A binder for this site on the ascorbate-specific PTS system EIIA component from Lactobacillales has to satisfy two kinds of chemistry at once. Histidines and charged side chains, which need polar partners or water, lie close to aromatic and aliphatic surfaces that are best covered. All structures and binding effects described here come from computation, and none has been measured.

Target sequence: MIKELLSLDNIQLGVDVDNWKEAIEVAAQPLLEKGVITRDYVNAMVESVIKFGAYIVIGPGLALAHARPEDGANELGLSITTLKTPVNFGSVDNDPVKIIFCLAAVDSHSHLDVMQAIVRLLYKPGRIEELSKSETKEELVSKLFNEE

Starting design, a 94-residue helical minibinder: SKKEKRLRKLSRELKEYIAVMNELYETLKELLEVAKKKGNKIAAETLEEILKFRKEVSKYINDGEDIPEYLLMKFQEMFPLILTYMGQALEKKN

Modelled complex:
């Protein structure tokens, strides 16, 4: 399921950004370019963090950027972005963020399915650090799905 | 009608979320207490609202009654917050 969503061109490694807002915008870019999401969806993600704080930081070093389907999600989509320099979102326990997923889905069920699958892949200690050090997209995919 | 089909779909989705929130209930309460202890006012208020919402929707589900439209609309409004705090709870539980 997640592996099929994650084409290599939706993976961005070692991205350099100055702040959390740029991190969200860069993470959204592959989906925006493909028309999976709209500019309104990107704006909604940023506005939600301004309004509600760093709730999207779901575990140590890990953010899940998303908005409502009606904010502008046209298809089911997922991107992964690893950050060259970790970025603070304002999460007391989970900053700094090293990896950001951008998730779009056309309904709430698909959002839940993908979120649960992401957590299942990443819950073990050290997993985010290991993935964040990937040097190629193929290496990241191999590590994420436990392929040799 | 189109509206009725949309509301039925949303109702099924909300029931799925409630079931997951019920499994994560103790962990969500722990997240709330941590937010209060650390003075994270926005997170604490959000988590309190999510837990109140869960309780209110659960009343209709437990009584076998249709979930009223205003709660389905509230689900849409709160969706990104509900999804992510459930994600935090799942991560913490593991």
């Amino acid at each position: 399921m997640i592996k099929e969503l994650l084409s290599l061109d939706n993976i961005q490694l070692g991205v350099d950004v100055d702040n959390w807002k740029e991190a969200i915008e860069v993470a959204a870019q592959p989906l925006l370019e493909k028309g999976v999401i709209t500019r309104d969806y990107v704006n909604a993600m940023v506005e939600s963090v301004i309004k509600f704080g760093a709730y999207i930081v779901i575990g140590p070093g890990l953010a899940l950027a998303h908005a409502r389907p009606e904010d502008g999600a046209n298809e089911l989509g997922l991107s992964i972005t690893t950050l060259k320099t970790p970025v603070n979102f304002g999460s007391v326990d989970n900053d700094p963020v090293k990896i950001i997923f951008c998730l779009a889905a056309v309904d709430s069920h698909s959002h839940l399915d993908v979120m649960q699958a992401i957590v299942r892949l990443l819950y073990k200690p050290g997993r985010i650090e290991e993935l964040s050090k990937s040097e190629t997209k193929e290496e990241l995919v191999s590590k994420l799905f436990n392929e040799e | 009608s189109k509206k009725e089909k949309r509301l039925r779909k949303l109702s099924r989705e909300l029931k799925e979320y409630i079931a997951v929130m019920n499994e994560l209930y103790e962990t969500l309460k722990e997240l709330l207490e941590v937010a209060k202890k650390k003075g994270n006012k926005i997170a604490a208020e959000t988590l309190e609202e999510i837990l109140k919402f869960r309780k209110e929707v659960s009343k209709y589900i437990n009584d076998g009654e249709d979930i009223p439209e205003y709660l389905l609309m509230k689900f849409q409004e709160m969706f990104p917050l509900i999804l992510t705090y459930m994600g935090q709870a799942l991560e913490k539980k593991n």

Every substitution is in the binder, and each variant is built on and compared with the running best, initially the starting design.

I42M+L83A is predicted to bind more weakly and is set aside. In helix 2, I42 rests against target F52, whereas methionine lies against G53, A54 and Y55. In helix 3, L83 fits among target H66, H111, L112 and M115, a group that alanine hardly reaches. Losing the leucine's packing is a plausible cause, but the effects of the two substitutions cannot be separated.

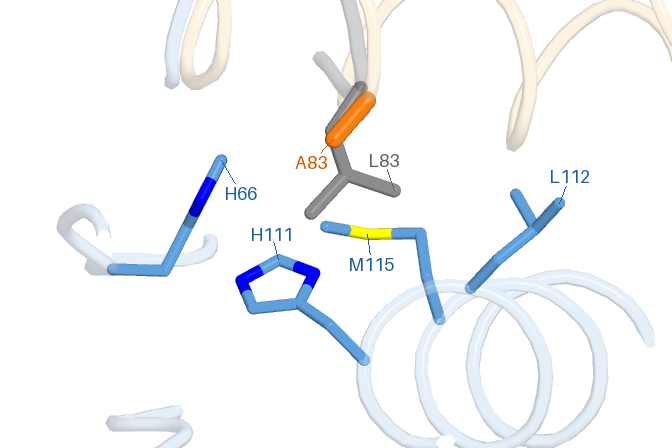
L83A beside target H66, H111, L112 and M115, with the old side chain in gray, the new one in orange and target residues in blue. These views use one predicted model apiece and draw its polar contacts as dashes; the text follows the consensus of the predictions, so the two can differ.

Y17H is far less likely to bind, by the model. The helix 1 tyrosine hydrogen-bonds to the backbone of target S108 and lies against S108 and L112. With histidine, the binder cannot be placed reliably on the target. The shorter, more polar ring probably neither reaches that backbone nor covers the leucine as well, and Y17 stays.

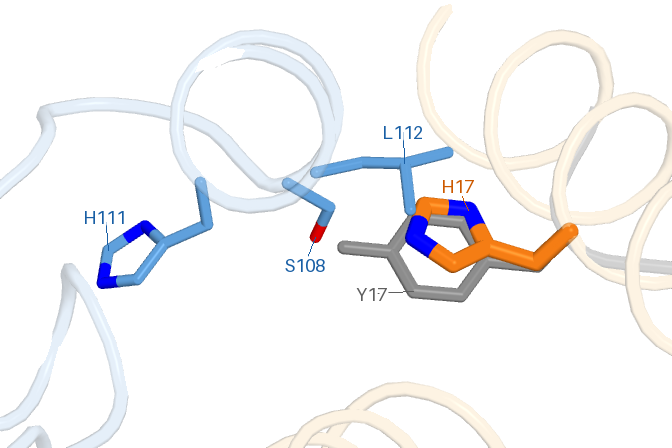
Y17H laid onto the earlier design's pose, near target S108, H111 and L112.

F79S is predicted to bind much more tightly and becomes the running best. In helix 3, F79 presses against target R68, P69, S108 and H111, while serine only grazes R68 and S108. Binder E13 also loses its packing against target H109. Lost contacts do not explain a gain by themselves; one reading is that a bulky, wholly nonpolar ring is a poor match for this largely polar patch.

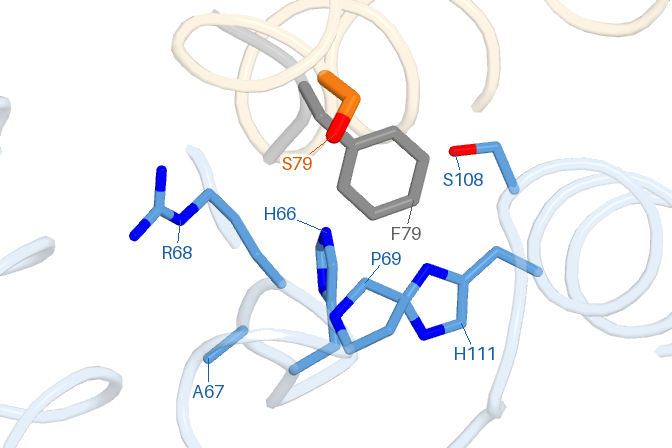
F79S with target H66, A67, R68, P69, S108 and H111.

T84W makes binding far less likely, by the model, and is dropped. T84, in helix 3, hydrogen-bonds to target H66 while touching Y55 and I56, using both the polar and nonpolar parts of a small side chain. The tryptophan variant has no dependable binding geometry. Its indole removes the hydroxyl and is probably too large for the space.

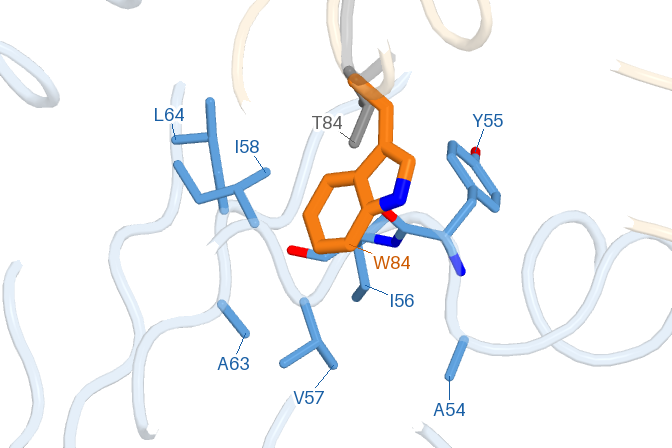
T84W superimposed on the earlier design's pose, with nearby target residues including Y55, I56 and I58.

E77Y+L81W is also much less likely to bind, by the model. Before these helix 3 changes, E77 only brushes target R68, and L81 sits against target F52 and Y55. Afterwards no trustworthy complex emerges. Crowding by tryptophan or loss of a negative charge near the arginine could each contribute, and neither substitution is kept.

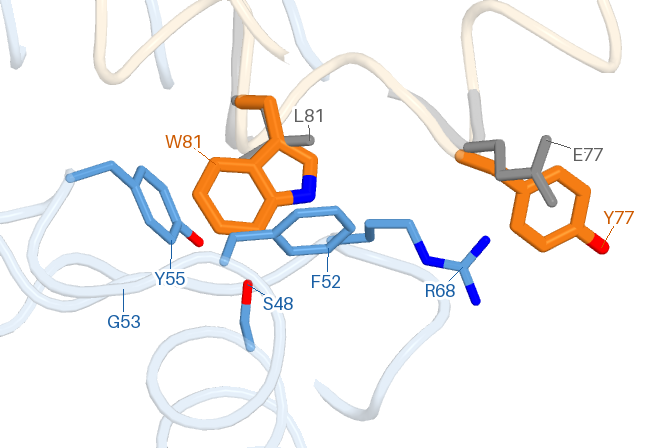
E77Y+L81W laid onto the earlier design's pose, near target F52, Y55 and R68.

V34D+E91W is predicted to bind more tightly, and both substitutions join F79S in the running best. Near the end of helix 3, E91 touches only target G59, but tryptophan spreads across I58, G59, P60, L62, V119, L122 and Y123. In helix 1, V34 has little contact with target D93, and aspartate puts a like charge beside it. Binder E13 also gains packing and a hydrogen bond to the backbone at target H109. Covering the hydrophobic patch is the likelier source of the gain, although neither substitution is tested alone.

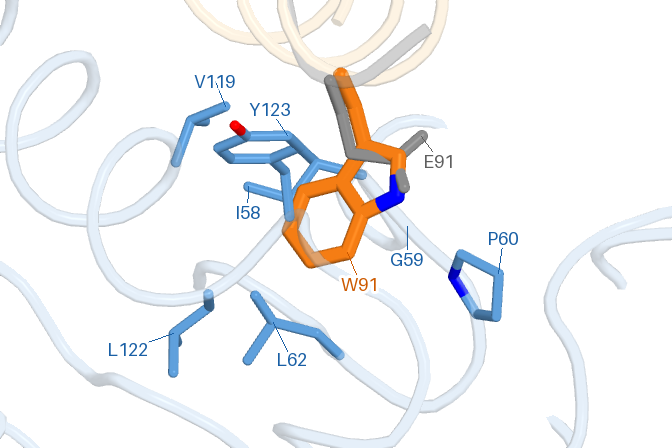
E91W among target I58, G59, P60, L62, V119, L122 and Y123.

L81Y leaves predicted binding about the same. Tyrosine lies against target F52 and Y55 just as leucine does, and binder T84 picks up a contact with target I58. The aromatic pair appears to accept either an aliphatic partner or a single ring. The running best retains leucine.

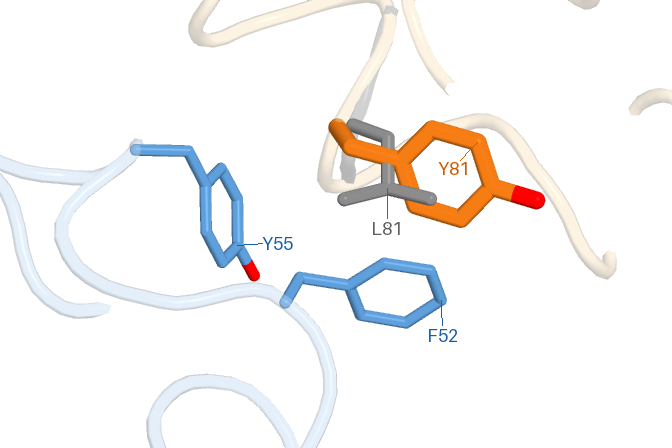
L81Y next to target F52 and Y55.

Q76R+S79Q is about as likely to bind as the running best, by the model, and is not carried forward. In helix 3, arginine preserves the contact of Q76 with target E70 and adds a salt bridge. Glutamine at 79 reaches target S108 and hydrogen-bonds to H111. These new polar interactions may only repay the cost of taking the groups out of water.

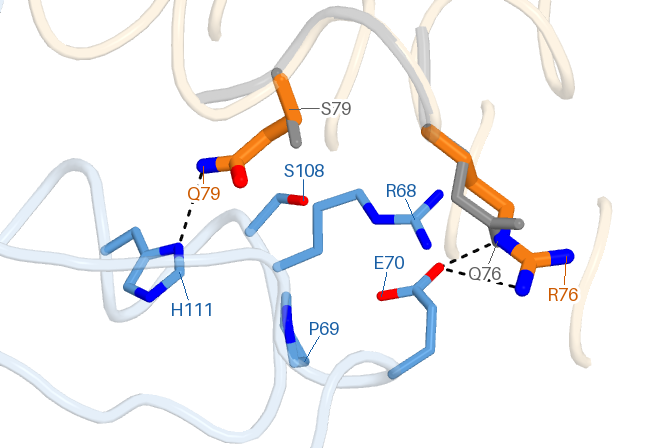
Q76R+S79Q with target R68, P69, E70, S108 and H111.

With Q76N, predicted affinity is essentially unchanged, so glutamine stays. The shorter amide trades packing against target E70 for a hydrogen bond to it, while binder E13 loses its packing against target H109. The way position 76 meets the glutamate seems to matter little.

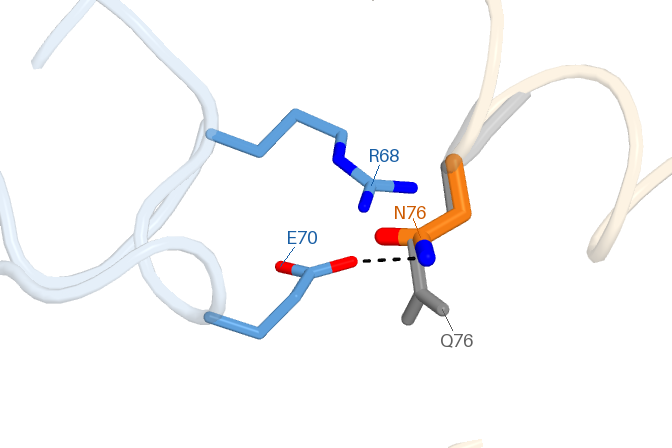
Q76N near target R68 and E70.

S79H is predicted to bind about as tightly as the running best, which keeps serine. Histidine hydrogen-bonds to target S108 and rests against S108 and H111, while binder V20 loses contact with target L112. Since this ring is tolerated, the trouble with phenylalanine may lie in its lack of polarity or its somewhat greater bulk.

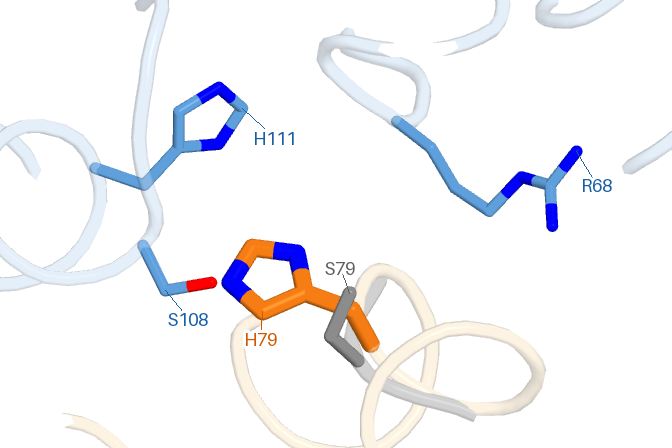
S79H beside target R68, S108 and H111.

Q76R+P80Q makes no clear difference to predicted binding and is not adopted. R76 again forms a salt bridge with target E70. In helix 3, P80 lies against target H66 and R68, with a backbone hydrogen bond to H66. Glutamine bonds to target S48, Y55 and the H66 backbone, and touches H66 and A67. The richer network may be offset by the cost of fixing a flexible side chain in place.

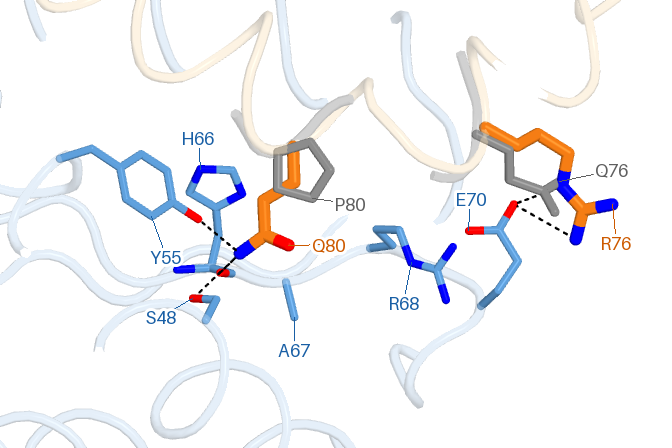
Q76R+P80Q with target S48, Y55, H66, A67, R68 and E70.

Q88M is neither more nor less likely to bind, by the model. Q88, in helix 3, hydrogen-bonds to the backbone of target Y55 and touches I58. Methionine gives up the bond but lies against both residues, and binder T84 also meets target I58. Nonpolar contact apparently compensates for the hydrogen bond, and Q88 remains.

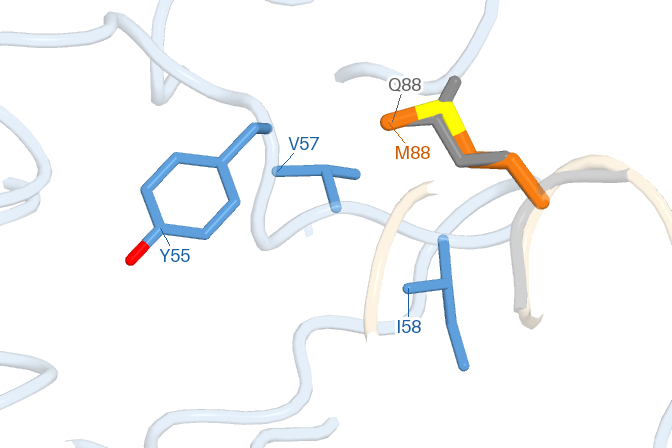
Q88M near target Y55, V57 and I58.

For I42S+W91M, predicted binding holds about level, and the running best is unchanged. Serine replaces the packing of I42 against target F52 with a hydrogen bond to that residue's backbone. Methionine at 91 loses target G59 and P60 but still covers I58, L62, V119, L122 and Y123. Elsewhere, binder R6 gains a salt bridge with target E70, and binder L90 shifts from target Q116 to M115. A flexible hydrophobic side chain seems adequate at 91, though the other changes could mask a loss.

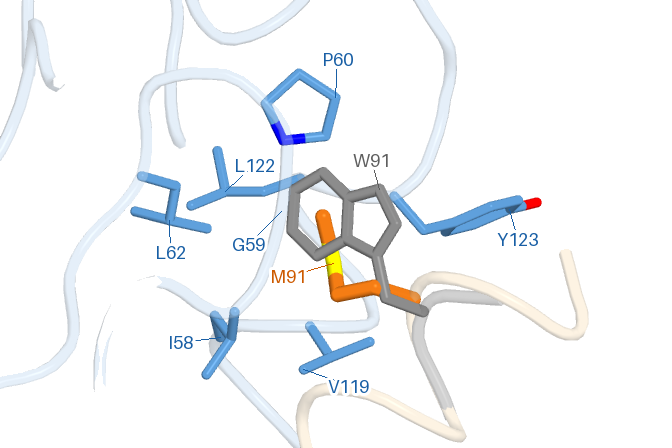
W91M among target I58, G59, P60, L62, V119, L122 and Y123.

W91F is predicted to bind with much the same strength, and tryptophan is retained. Phenylalanine covers most of the same target patch, losing P60 and reaching I128, while binder L90 again moves from target Q116 to M115. This suggests that the patch needs a sizeable hydrophobic group, with no special requirement for indole.

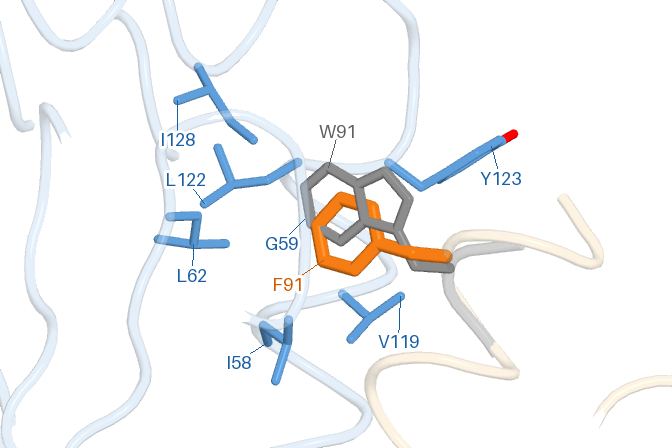
W91F among target I58, G59, L62, V119, L122, Y123 and I128.

Q88R+L90P is predicted to bind more weakly and is discarded. Arginine still touches target I58 but loses the hydrogen bond from Q88 to the target Y55 backbone. Proline keeps the leucine's contact with target V119 and loses Q116. Lacking a backbone NH, it may also distort helix 3 just before W91, but either substitution could be responsible.

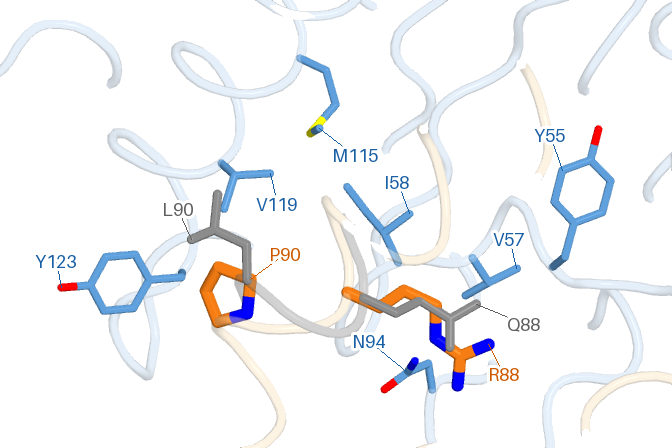
Q88R+L90P with target residues including Y55, I58, M115, V119 and Y123.

The overall best design is V34D+F79S+E91W, which is predicted to bind much more tightly than the starting design.

Final sequence: SKKEKRLRKLSRELKEYIAVMNELYETLKELLEDAKKKGNKIAAETLEEILKFRKEVSKYINDGEDIPEYLLMKFQEMSPLILTYMGQALWKKN

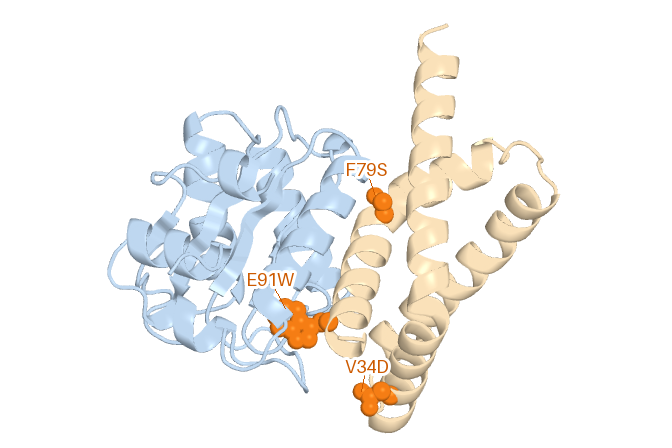
The whole final complex, with the target in pale blue, the binder in pale orange and the side chains that differ from the start as orange spheres.

The predictions favor a binder whose helix 3 follows the target's changing chemistry. Binder position 79, facing target R68, S108 and H111, suits a small or polar side chain: serine suffices, and histidine or glutamine is tolerated. Position 91 suits a large hydrophobic residue, such as tryptophan, phenylalanine or probably methionine, over target I58, L62, V119, L122 and Y123. Between them, the favored designs keep L83 against target H111, L112 and M115, T84 bonded to target H66, and leucine or tyrosine at 81 against target F52 and Y55. From helix 1, Y17 supports the interface at target S108 and L112. Binder positions 76 and 88 allow some choice, and extra polar bonds from 76, 79 and 80 bring no clear predicted gain.

The predictions disfavor phenylalanine at 79, histidine at 17 and tryptophan at 84. On the less direct evidence of paired substitutions, they also caution against shrinking L83, combining tyrosine at 77 with tryptophan at 81, and combining arginine at 88 with proline at 90.